# Mutating an antibody Fv against Legionella RlpA

Target, the endolytic peptidoglycan transglycosylase RlpA: MRIAIKTMHCFVITGLLLSLTACMKTKHQAHEPASYKVRGKVYTPLRSAKGYKARGLATFYGKRFHHRKTSNGERYNMYSMTAAHPTLPFNTRLRVRNLKNGRTVVVRINDRGPFYSTRLIDLSYAAASRLGITSSSMVEIQALS

Starting Fv, with VH and VL each numbered sequentially: VH: QVQLVQSGAEVKKPGSSVKVSCKASGGSISDIDVSWVRQAPGQGLEWMGWIVPRLDFTNYAQKFQGRVIITADESSNTAYMELNSLKSEDTAVYYCAKESVKLISDDDGDDTEYSVIWGQGTMVTVSS VL: DIVLTQTPLSLPVSLGDQASISCRSSQSLLDDDGKTWLHWYLQKPGQSPKLLIYKVSNRASGVPDRFSGSGSGTDFTLKISRVEAEDLGVYFCSQLGYFDTLTFGAGTKLELK

Here is the predicted structure of the unmutated complex.
Amino acid sequence: MRIAIKTMHCFVITGLLLSLTACMKTKHQAHEPASYKVRGKVYTPLRSAKGYKARGLATFYGKRFHHRKTSNGERYNMYSMTAAHPTLPFNTRLRVRNLKNGRTVVVRINDRGPFYSTRLIDLSYAAASRLGITSSSMVEIQALS
Amino acid sequence: QVQLVQSGAEVKKPGSSVKVSCKASGGSISDIDVSWVRQAPGQGLEWMGWIVPRLDFTNYAQKFQGRVIITADESSNTAYMELNSLKSEDTAVYYCAKESVKLISDDDGDDTEYSVIWGQGTMVTVSS
Amino acid sequence: DIVLTQTPLSLPVSLGDQASISCRSSQSLLDDDGKTWLHWYLQKPGQSPKLLIYKVSNRASGVPDRFSGSGSGTDFTLKISRVEAEDLGVYFCSQLGYFDTLTFGAGTKLELK
């Protein structure tokens, strides 16, 4: 994940006035998304999550990532209802439905990834637990307005 | 510091089940992650699965899927591992282990400390 | 699945010797964060394993500085600069994988000549 946010790190606190790219401190979620590169592949964040709906494979973060910085400058908390998506705007609220059992949760996007993969989304432990996902499952995600 | 104390040795017949307990002291079982690892006589260490008690969230090694049940009980501050359909090759010392990842730096750093606390082990002997 | 291969399986020493134990992984342990979750344990007879080194080179609390770890990618080494009697036992390398699975090497028995 940290490799994936090199462009985003350039937008985090730099000491220059116009490039105040901080870890998220206040309501600057409207920060214009910049394209970023992970091992040669370019990802372009969406300008809006409005109407977003998709199906795909979900997995979850391991506890070795606990406390690691997320791409939006928070720290991964395995007990929080959060997720990683390569292009949805940060702080997008998603309804996630596990297609195997019908369970649903709401998560907030605070990280980038998964990359180089057919995986749609990586969930926190808390989100995976409530969905009944112990390794991977097909899900439907839908942005909430 | 969390300390883990396990239940005593057991002798079991093939086809039966065993349930090993792991009681936490110095902290809550619901705030720790617990793995179960076994060691057959003269053999190496073999991971069986884990539970995140705060979330009641489990994951099992493929070899034990369908035979192992890992649970936690907040009221007794205890985690459990139950192994069913015992065979002689299940004779081993069974350990519970708490793994944790803690932030070392409180500013922009991502450096973390990994620590592991083990219970004393529980010998389970399966013999006819 | 990741396999950890330790060499040697038995390492006879005299007290005061330098000792070196190797752990080789079947694939790179470098994760996307540039971290490597490779650890070393000592198990003394009749005792549970105790963590010595975490994430390749970091000493766990209370571990003497005669223990050091090094390596990257697939090749890792534990060194003891001067073996003491309390260091005798079986040494395991271990890694914490995706979904928090644990993988262990077969062990290296450090024993007196």
């Amino acid at each position: 994940m940290r490799i994936a946010i090199k462009t985003m790190h350039c937008f985090v606190i730099t000491g220059l006035l116009l490039s105040l790219t901080a870890c998220m401190k206040t309501k600057h979620q409207a920060h214009e998304p910049a394209s970023y590169k992970v091992r040669g592949k370019v990802y372009t964040p969406l300008r809006s999550a409005k109407g977003y709906k998709a199906r795909g494979l979900a997995t979850f973060y391991g506890k070795r990532f606990h406390h690691r910085k997320t791409s939006n400058g928070e720290r991964y908390n395995m007990y929080s209802m959060t997720a990683a998506h390569p292009t949805l705007p940060f702080n997008t609220r998603l309804r996630v439905r596990n297609l195997k059992n019908g369970r649903t949760v709401v998560v907030r996007i605070n990280d980038r990834g998964p990359f180089y993969s057919t995986r749609l989304i990586d969930l926190s432990y808390a989100a995976a637990s409530r969905l009944g996902i112990t390794s991977s499952s097909m899900v439907e995600i839908q942005a909430l307005s | 510091q969390v300390q883990l104390v396990q239940s005593g040795a057991e002798v079991k017949k093939p086809g039966s089940s065993v349930k090993v307990s792991c009681k936490a002291s110095g902290g809550s079982i619901s705030d720790i992650d617990v793995s179960w690892v076994r060691q057959a006589p003269g053999q190496g260490l073999e991971w069986m699965g884990w539970i995140v008690p705060r979330l009641d969230f489990t994951n099992y090694a493929q070899k034990f899927q369908g035979r192992v049940i890992i649970t936690a009980d907040e009221s007794s501050n205890t985690a459990y591992m139950e192994l069913n359909s015992l065979k002689s090759e299940d004779t081993a010392v069974y350990y519970c282990a708490k793994e944790s990842v803690k932030l070392i730096s409180d500013d922009d750093g991502d450096d973390t400390e990994y620590s592991v606390i083990w219970g004393q082990g529980t010998m389970v002997t399966v013999s006819s | 699945d990741i396999v950890l291969t330790q060499t040697p399986l038995s390492l006879p020493v005299s007290l005061g010797d330098q000792a070196s134990i190797s752990c080789r992984s079947s694939q790179s342990l470098l994760d996307d964060d540039g971290k490597t979750w490779l650890h070393w344990y000592l198990q003394k007879p009749g005792q549970s394993p105790k963590l010595l080194i975490y994430k390749v080179s970091n000493r766990a609390s209370g571990v003497p500085d005669r223990f050091s770890g090094s390596g990257s990618g697939t090749d890792f080494t534990l060194k003891i600069s001067r073996v003491e009697a309390e260091d005798l036992g079986v040494y395991f390398c271990s890694q914490l994988g995706y979904f928090d699975t644990l993988t262990f090497g077969a062990g290296t028995k450090l024993e007196l000549k």

All structures and binding effects described here are computed predictions, not measurements.

## VH p.Leu103Pro + VL p.Phe99Tyr

Q: What happens with proline in CDR-H3 and an added hydroxyl in CDR-L3?

A: Predicted binding is about the same, and the starting design remains the parent. VH Pro103 keeps leucine's packing on target His67 but loses Arg75. VL Tyr99 still rests on target Thr59, Phe60 and Ser135, adding a hydrogen bond to the Ser135 backbone. Gains and losses may cancel.

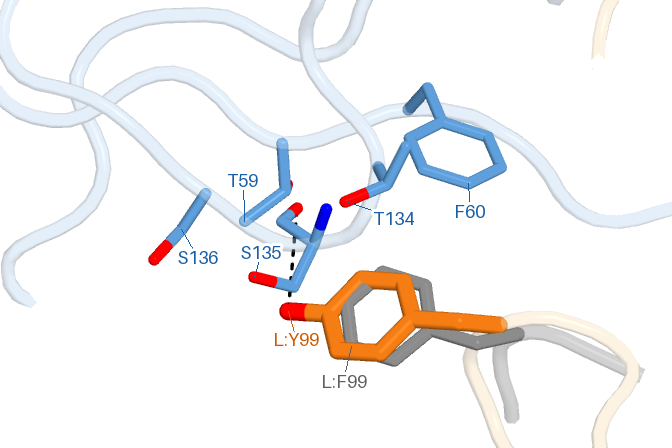
VL p.Phe99Tyr near target Thr59, Phe60 and Ser135, with the old side chain gray, the new one orange and the target's residues blue. In every panel, a dashed line is a polar contact in that particular model; the text counts only contacts that most of the models share.

## VH p.Asp108Asn + VL p.Asp100Glu

Q: How does neutralizing one CDR3 aspartate and lengthening another affect binding?

A: Computed binding goes down, so the parent stays. Uncharged VH Asn108 gives up the salt bridge to target Lys69. VL Glu100 keeps aspartate's hydrogen bond to the target Lys63 backbone and adds one to the Arg64 backbone, but loses the bond to Tyr125. Either mutation could be responsible.

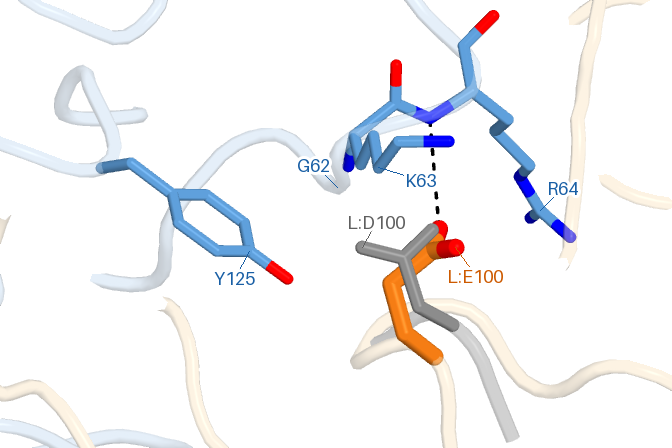
VL p.Asp100Glu near target Gly62, Lys63, Arg64 and Tyr125.

## VL p.Tyr98Leu + VL p.Asp100Asn

Q: What if CDR-L3 trades a ring for leucine and an acid for an amide?

A: The mutant is predicted to bind much more weakly and is dropped. VL residue 98 only grazes the target in either form. VL Asn100 still hydrogen-bonds to target Tyr125, but leaves Gly62 and Lys63 to pack on Phe60 and Tyr125. A short carboxylate probably suits the Lys63 backbone, at the start of a helix, better than an amide does.

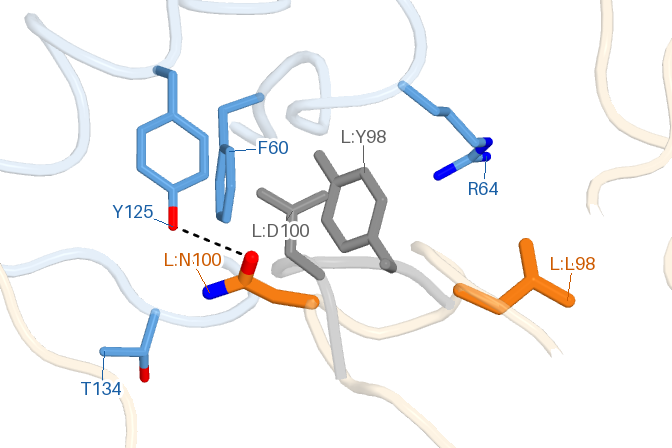
VL p.Asp100Asn + VL p.Tyr98Leu near target Phe60, Arg64 and Tyr125, with the parent laid onto the mutant's pose.

## VH p.Asp33Pro + VL p.Asp32Met

Q: What follows when an aspartate in each CDR1 becomes nonpolar?

A: Predicted binding is far weaker, and the parent is kept. In the parent, VH Asp33 forms a salt bridge with target Lys63, and VL Asp32 with target Arg39. The mutant cannot be placed reliably, so its contacts are unknown. Proline might distort CDR-H1, but that is conjecture.

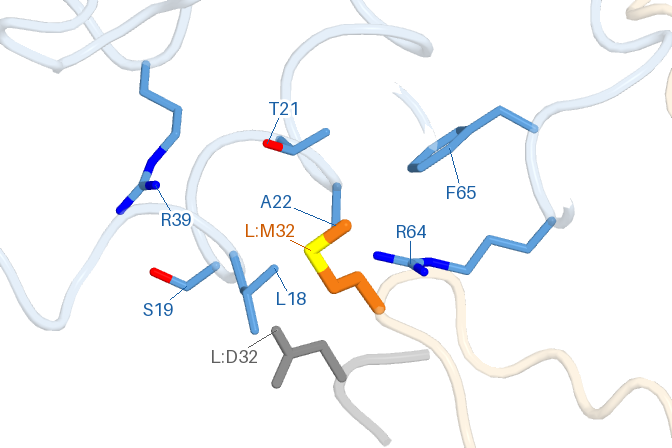
VL p.Asp32Met with target residues including Arg39, Arg64 and Phe65.

## VH p.Phe57Tyr + VH p.Val101Thr

Q: How does a new hydroxyl in both CDR-H2 and CDR-H3 fare?

A: The pair is expected to hurt badly and is discarded. VH Phe57 lies against target Phe60, Tyr125, Ala128, Ser129, Ile133 and Thr134. Tyrosine hydrogen-bonds to the Ile133 backbone but packs only on Tyr125 and Ser129, suggesting that this largely nonpolar pocket accommodates a hydroxyl poorly. VH residue 101 has only fringe contact either way.

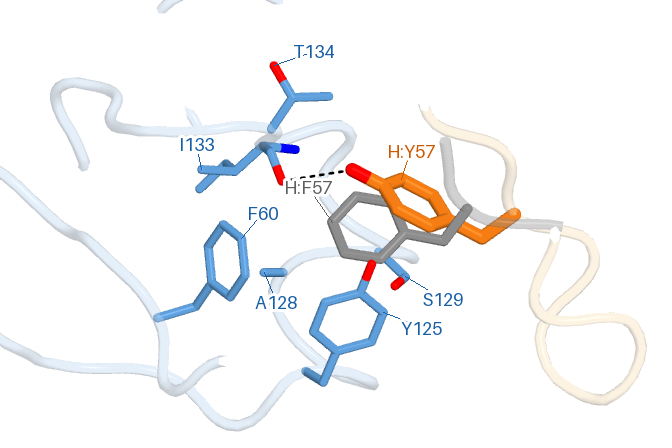
VH p.Phe57Tyr among target Phe60, Tyr125, Ser129 and Ile133.

## VL p.Trp37Glu + VL p.Asp100Trp

Q: What if a framework tryptophan turns acidic while a CDR-L3 acid becomes tryptophan?

A: Computed binding falls steeply, leaving the parent in place. VL Trp37 ordinarily packs on target Arg64, while VL Asp100 hydrogen-bonds to target Tyr125 and the Lys63 backbone. No trustworthy pose emerges for the mutant. A bulky indole may not fit where the small aspartate sits.

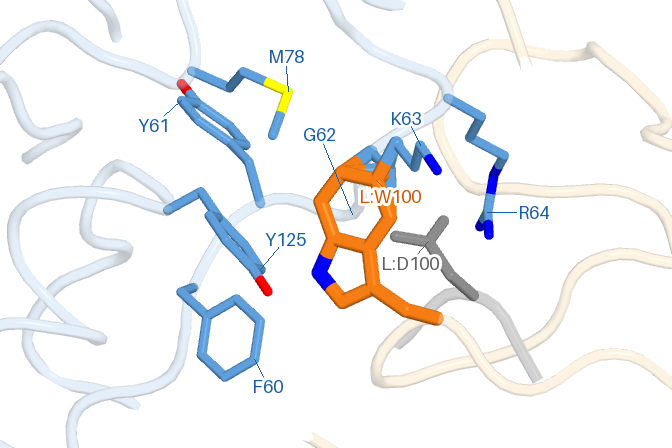
VL p.Asp100Trp with target Gly62, Lys63, Arg64 and Tyr125.

## VH p.Phe57Gln + VL p.Phe99Thr

Q: What do polar replacements for phenylalanines in CDR-H2 and CDR-L3 do?

A: By the model, the mutant is far less likely to bind, and it is set aside. VH Gln57 exchanges the ring's broad packing for a hydrogen bond to target Ser129. VL Thr99 loses hold of target Thr59, Phe60 and Ser135, and the pose shifts. Hydrogen bonding seems a poor substitute for buried aromatic surface.

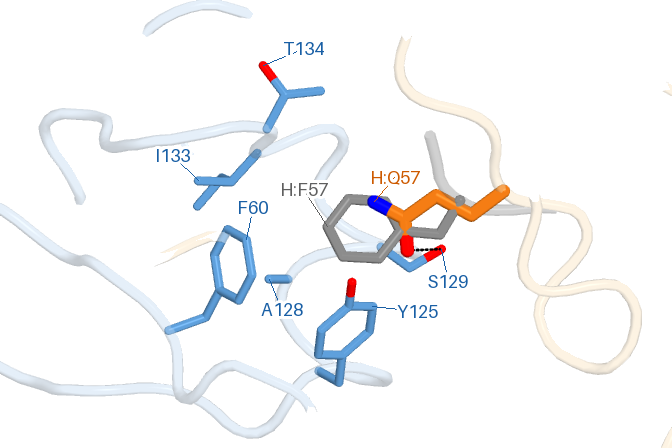
VH p.Phe57Gln near target Phe60, Tyr125, Ser129 and Ile133.

## VH p.Asp33His + VL p.Lys35Asp

Q: What comes of histidine in CDR-H1 and a charge reversal in CDR-L1?

A: Predicted binding is stronger, and this mutant becomes the parent. VH His33 loses the salt bridge to target Lys63 but still packs there, and gains a hydrogen bond to Tyr125. VL Lys35 has no stable contact, whereas Asp35 forms a salt bridge with target Arg68. An acid plausibly suits this basic surface better, though the two contributions cannot be separated.

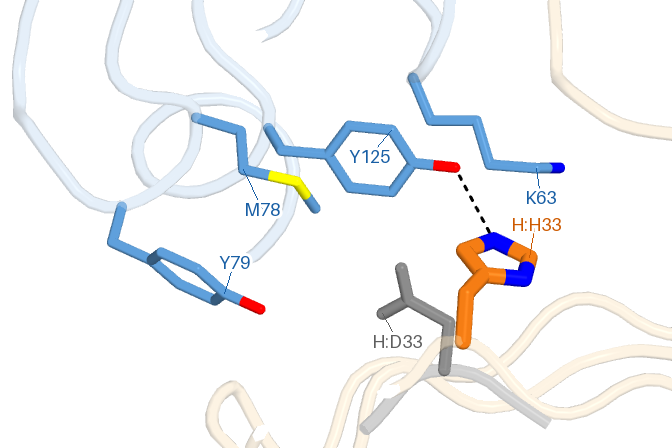
VH p.Asp33His near target Lys63, Met78, Tyr79 and Tyr125.

## VH p.Asp110Glu + VL p.Leu96Trp

Q: How does enlarging a side chain in each CDR3 play out?

A: The mutant is predicted to bind far more weakly, so the parent stays. VH Asp110 only brushes target Arg68 in this parent; glutamate forms a salt bridge with it and packs on Lys69. VL Trp96 packs on target Lys63 and Arg64 but loses leucine's backbone hydrogen bond to Arg64. The bond from VH His33 to target Tyr125 also disappears, perhaps because tryptophan crowds the site.

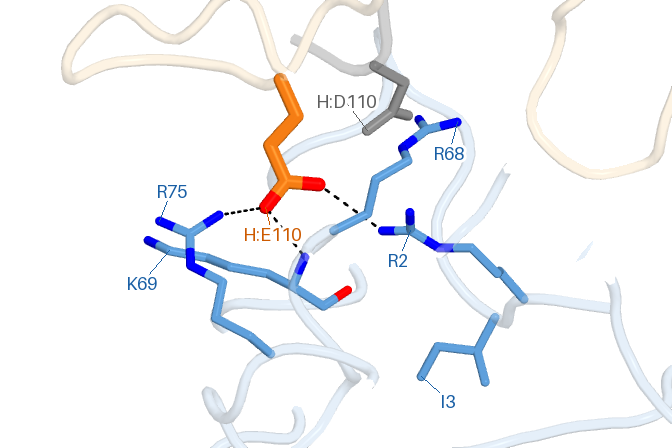
VH p.Asp110Glu near target Arg68, Lys69 and Arg75.

## VL p.Asp32Arg + VL p.Tyr98Phe

Q: What if CDR-L1 swaps an acid for a base and CDR-L3 sheds a hydroxyl?

A: Computed binding barely moves, and the parent is retained. VL Arg32 loses the salt bridge to target Arg39, and VL Phe98 loses tyrosine's packing on target Phe65. Neither contact appears essential, although new contacts from VH Ile32 to target Lys63, Met78 and Tyr79 may compensate.

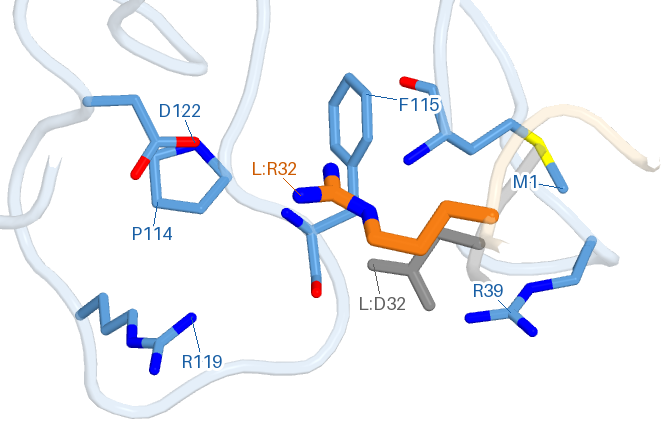
VL p.Asp32Arg with target Met1, Arg39 and Arg119.

## VH p.Asp107Gly + VH p.Gly109Asp + VL p.Leu96Val + VL p.Tyr98Trp

Q: What results from moving an acid along CDR-H3 while resizing two CDR-L3 residues?

A: The combination is expected to help, and all four mutations carry forward. VH Asp107 only skims target Lys69, whereas Gly107 makes a backbone hydrogen bond to Arg75, perhaps through added flexibility. VH residue 109 goes from no stable contact to grazing target Arg75. VL Val96 preserves leucine's contacts with target Lys63 and Arg64, while VL Trp98 leaves target Phe65. These modest changes do not clearly explain the gain.

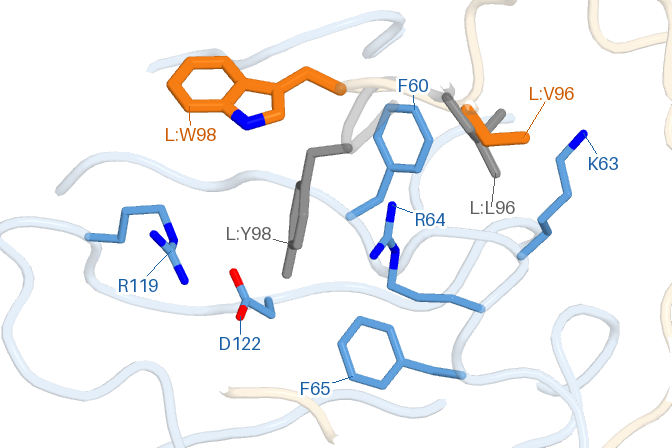
VL p.Tyr98Trp + VL p.Leu96Val near target Lys63, Arg64 and Phe65.

## VH p.Thr112Val + VL p.Asp100Pro

Q: What happens when a polar residue in each CDR3 becomes nonpolar?

A: This mutant is much less likely to bind, by the model, and is not kept. Its pose is too uncertain to read. In the parent, VH Thr112 lightly touches target His66, His67 and Arg68, while VL Asp100 hydrogen-bonds to target Lys63 and Tyr125. Proline's side chain cannot make those bonds, so it is the likelier cause.

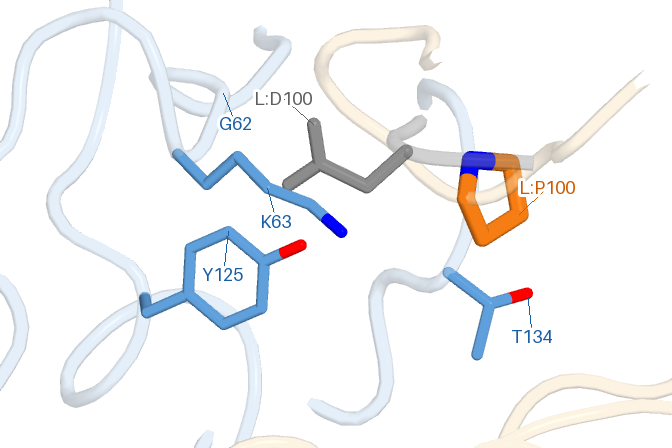
VL p.Asp100Pro near target Gly62, Lys63 and Tyr125, with the mutant laid onto the parent's pose.

## VH p.Phe57Met + VH p.Glu99Pro

Q: What is the effect of methionine in CDR-H2 with proline in CDR-H3?

A: Computed binding drops sharply, and the parent stands. The mutations remove VH Phe57's ring from beside the target's Tyr125 helix and VH Glu99's salt bridge to target Lys63. With no dependable pose, it is unclear whether flexible methionine, lost charge or a constrained loop matters most.

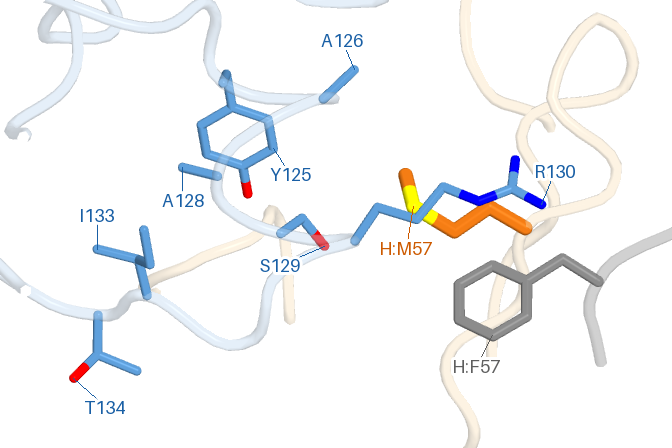
VH p.Phe57Met with target Tyr125, Ala128, Ser129 and Ile133.

## VH p.Ile32Phe + VH p.Val101Leu

Q: How do larger hydrophobic residues in CDR-H1 and CDR-H3 fare?

A: The mutant is predicted to bind more tightly and takes over as the parent. VH Phe32 keeps isoleucine's packing on target Lys63 and Met78, adding His66 and a backbone hydrogen bond to Tyr79. VH Leu101 retains valine's backbone bond to target His67 and now packs on both His66 and His67. Together they probably fill spare room around these histidines.

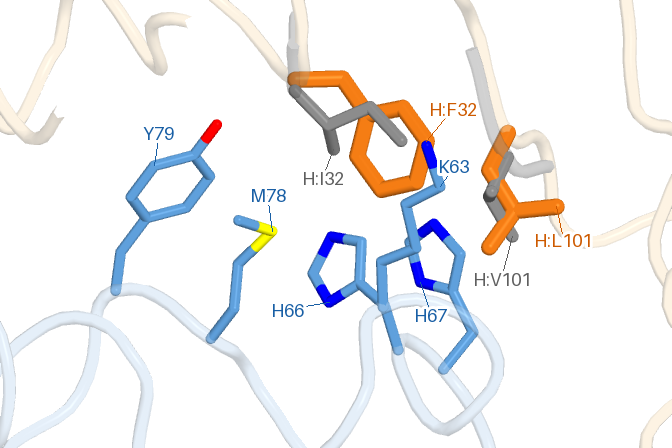
VH p.Ile32Phe + VH p.Val101Leu near target Lys63, His66, His67, Met78 and Tyr79.

## VH p.Arg54Tyr + VH p.Leu55Glu

Q: What if neighboring CDR-H2 residues become aromatic and acidic?

A: Predicted binding is much weaker, so the parent is kept. VH Tyr54 loses arginine's packing on target Tyr79. VH Glu55 finds a salt bridge to target Arg130 but abandons leucine's packing on Tyr79, Tyr125 and Ala126 and its backbone bond to Ser129. The new ion pair apparently cannot repay that lost packing.

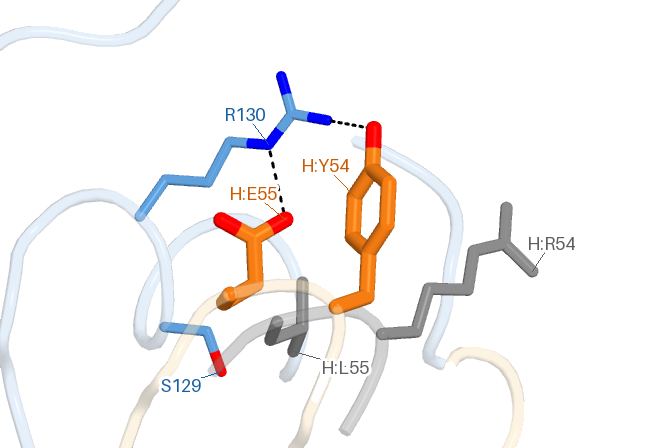
VH p.Leu55Glu + VH p.Arg54Tyr with target Ser129 and Arg130, the parent laid onto the mutant's pose.

## What RlpA wants from a binder

The best design has a confidently modelled interface and far stronger predicted binding than the start. It carries VH p.Ile32Phe + p.Asp33His + p.Val101Leu + p.Asp107Gly + p.Gly109Asp and VL p.Lys35Asp + p.Leu96Val + p.Tyr98Trp.

Its sequence: VH: QVQLVQSGAEVKKPGSSVKVSCKASGGSISDFHVSWVRQAPGQGLEWMGWIVPRLDFTNYAQKFQGRVIITADESSNTAYMELNSLKSEDTAVYYCAKESLKLISDGDDDDTEYSVIWGQGTMVTVSS VL: DIVLTQTPLSLPVSLGDQASISCRSSQSLLDDDGDTWLHWYLQKPGQSPKLLIYKVSNRASGVPDRFSGSGSGTDFTLKISRVEAEDLGVYFCSQVGWFDTLTFGAGTKLELK

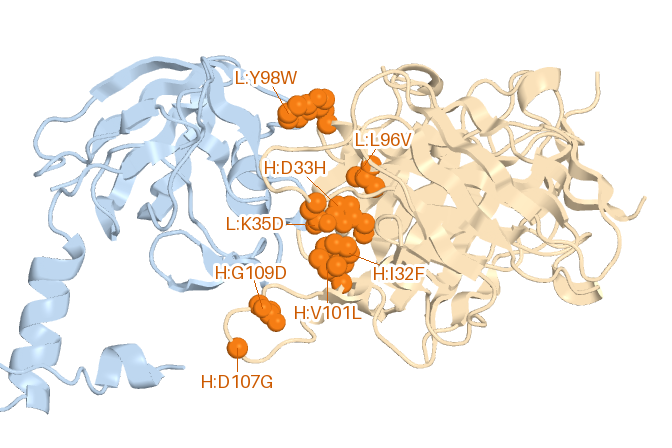
The final complex, with the target pale blue, the binder pale orange and side chains that differ from the start as orange spheres.

The predictions favor hydrophobic packing around the target's Tyr125 helix, supplied by VH Trp50, Val52, Leu55 and Phe57. They also favor large nonpolar residues at VH 32 and 101, against target His66, His67 and Met78. Target Lys63 and Tyr125 are held by polar partners: VH His33, VH Glu99 and VL Asp100, where every mutant replacing the aspartate has weaker predicted binding. Acids at VL 33 and 35 and VH 108 and 110 complement target Arg68, Lys69 and Arg75.

Since mutations come in groups, individual effects remain inferences. The predictions argue against replacing VL Asp100 or VH Phe57, placing tryptophan at VL 96, putting proline at VH 33 or 99, and trading broad packing for an isolated hydrogen bond or salt bridge.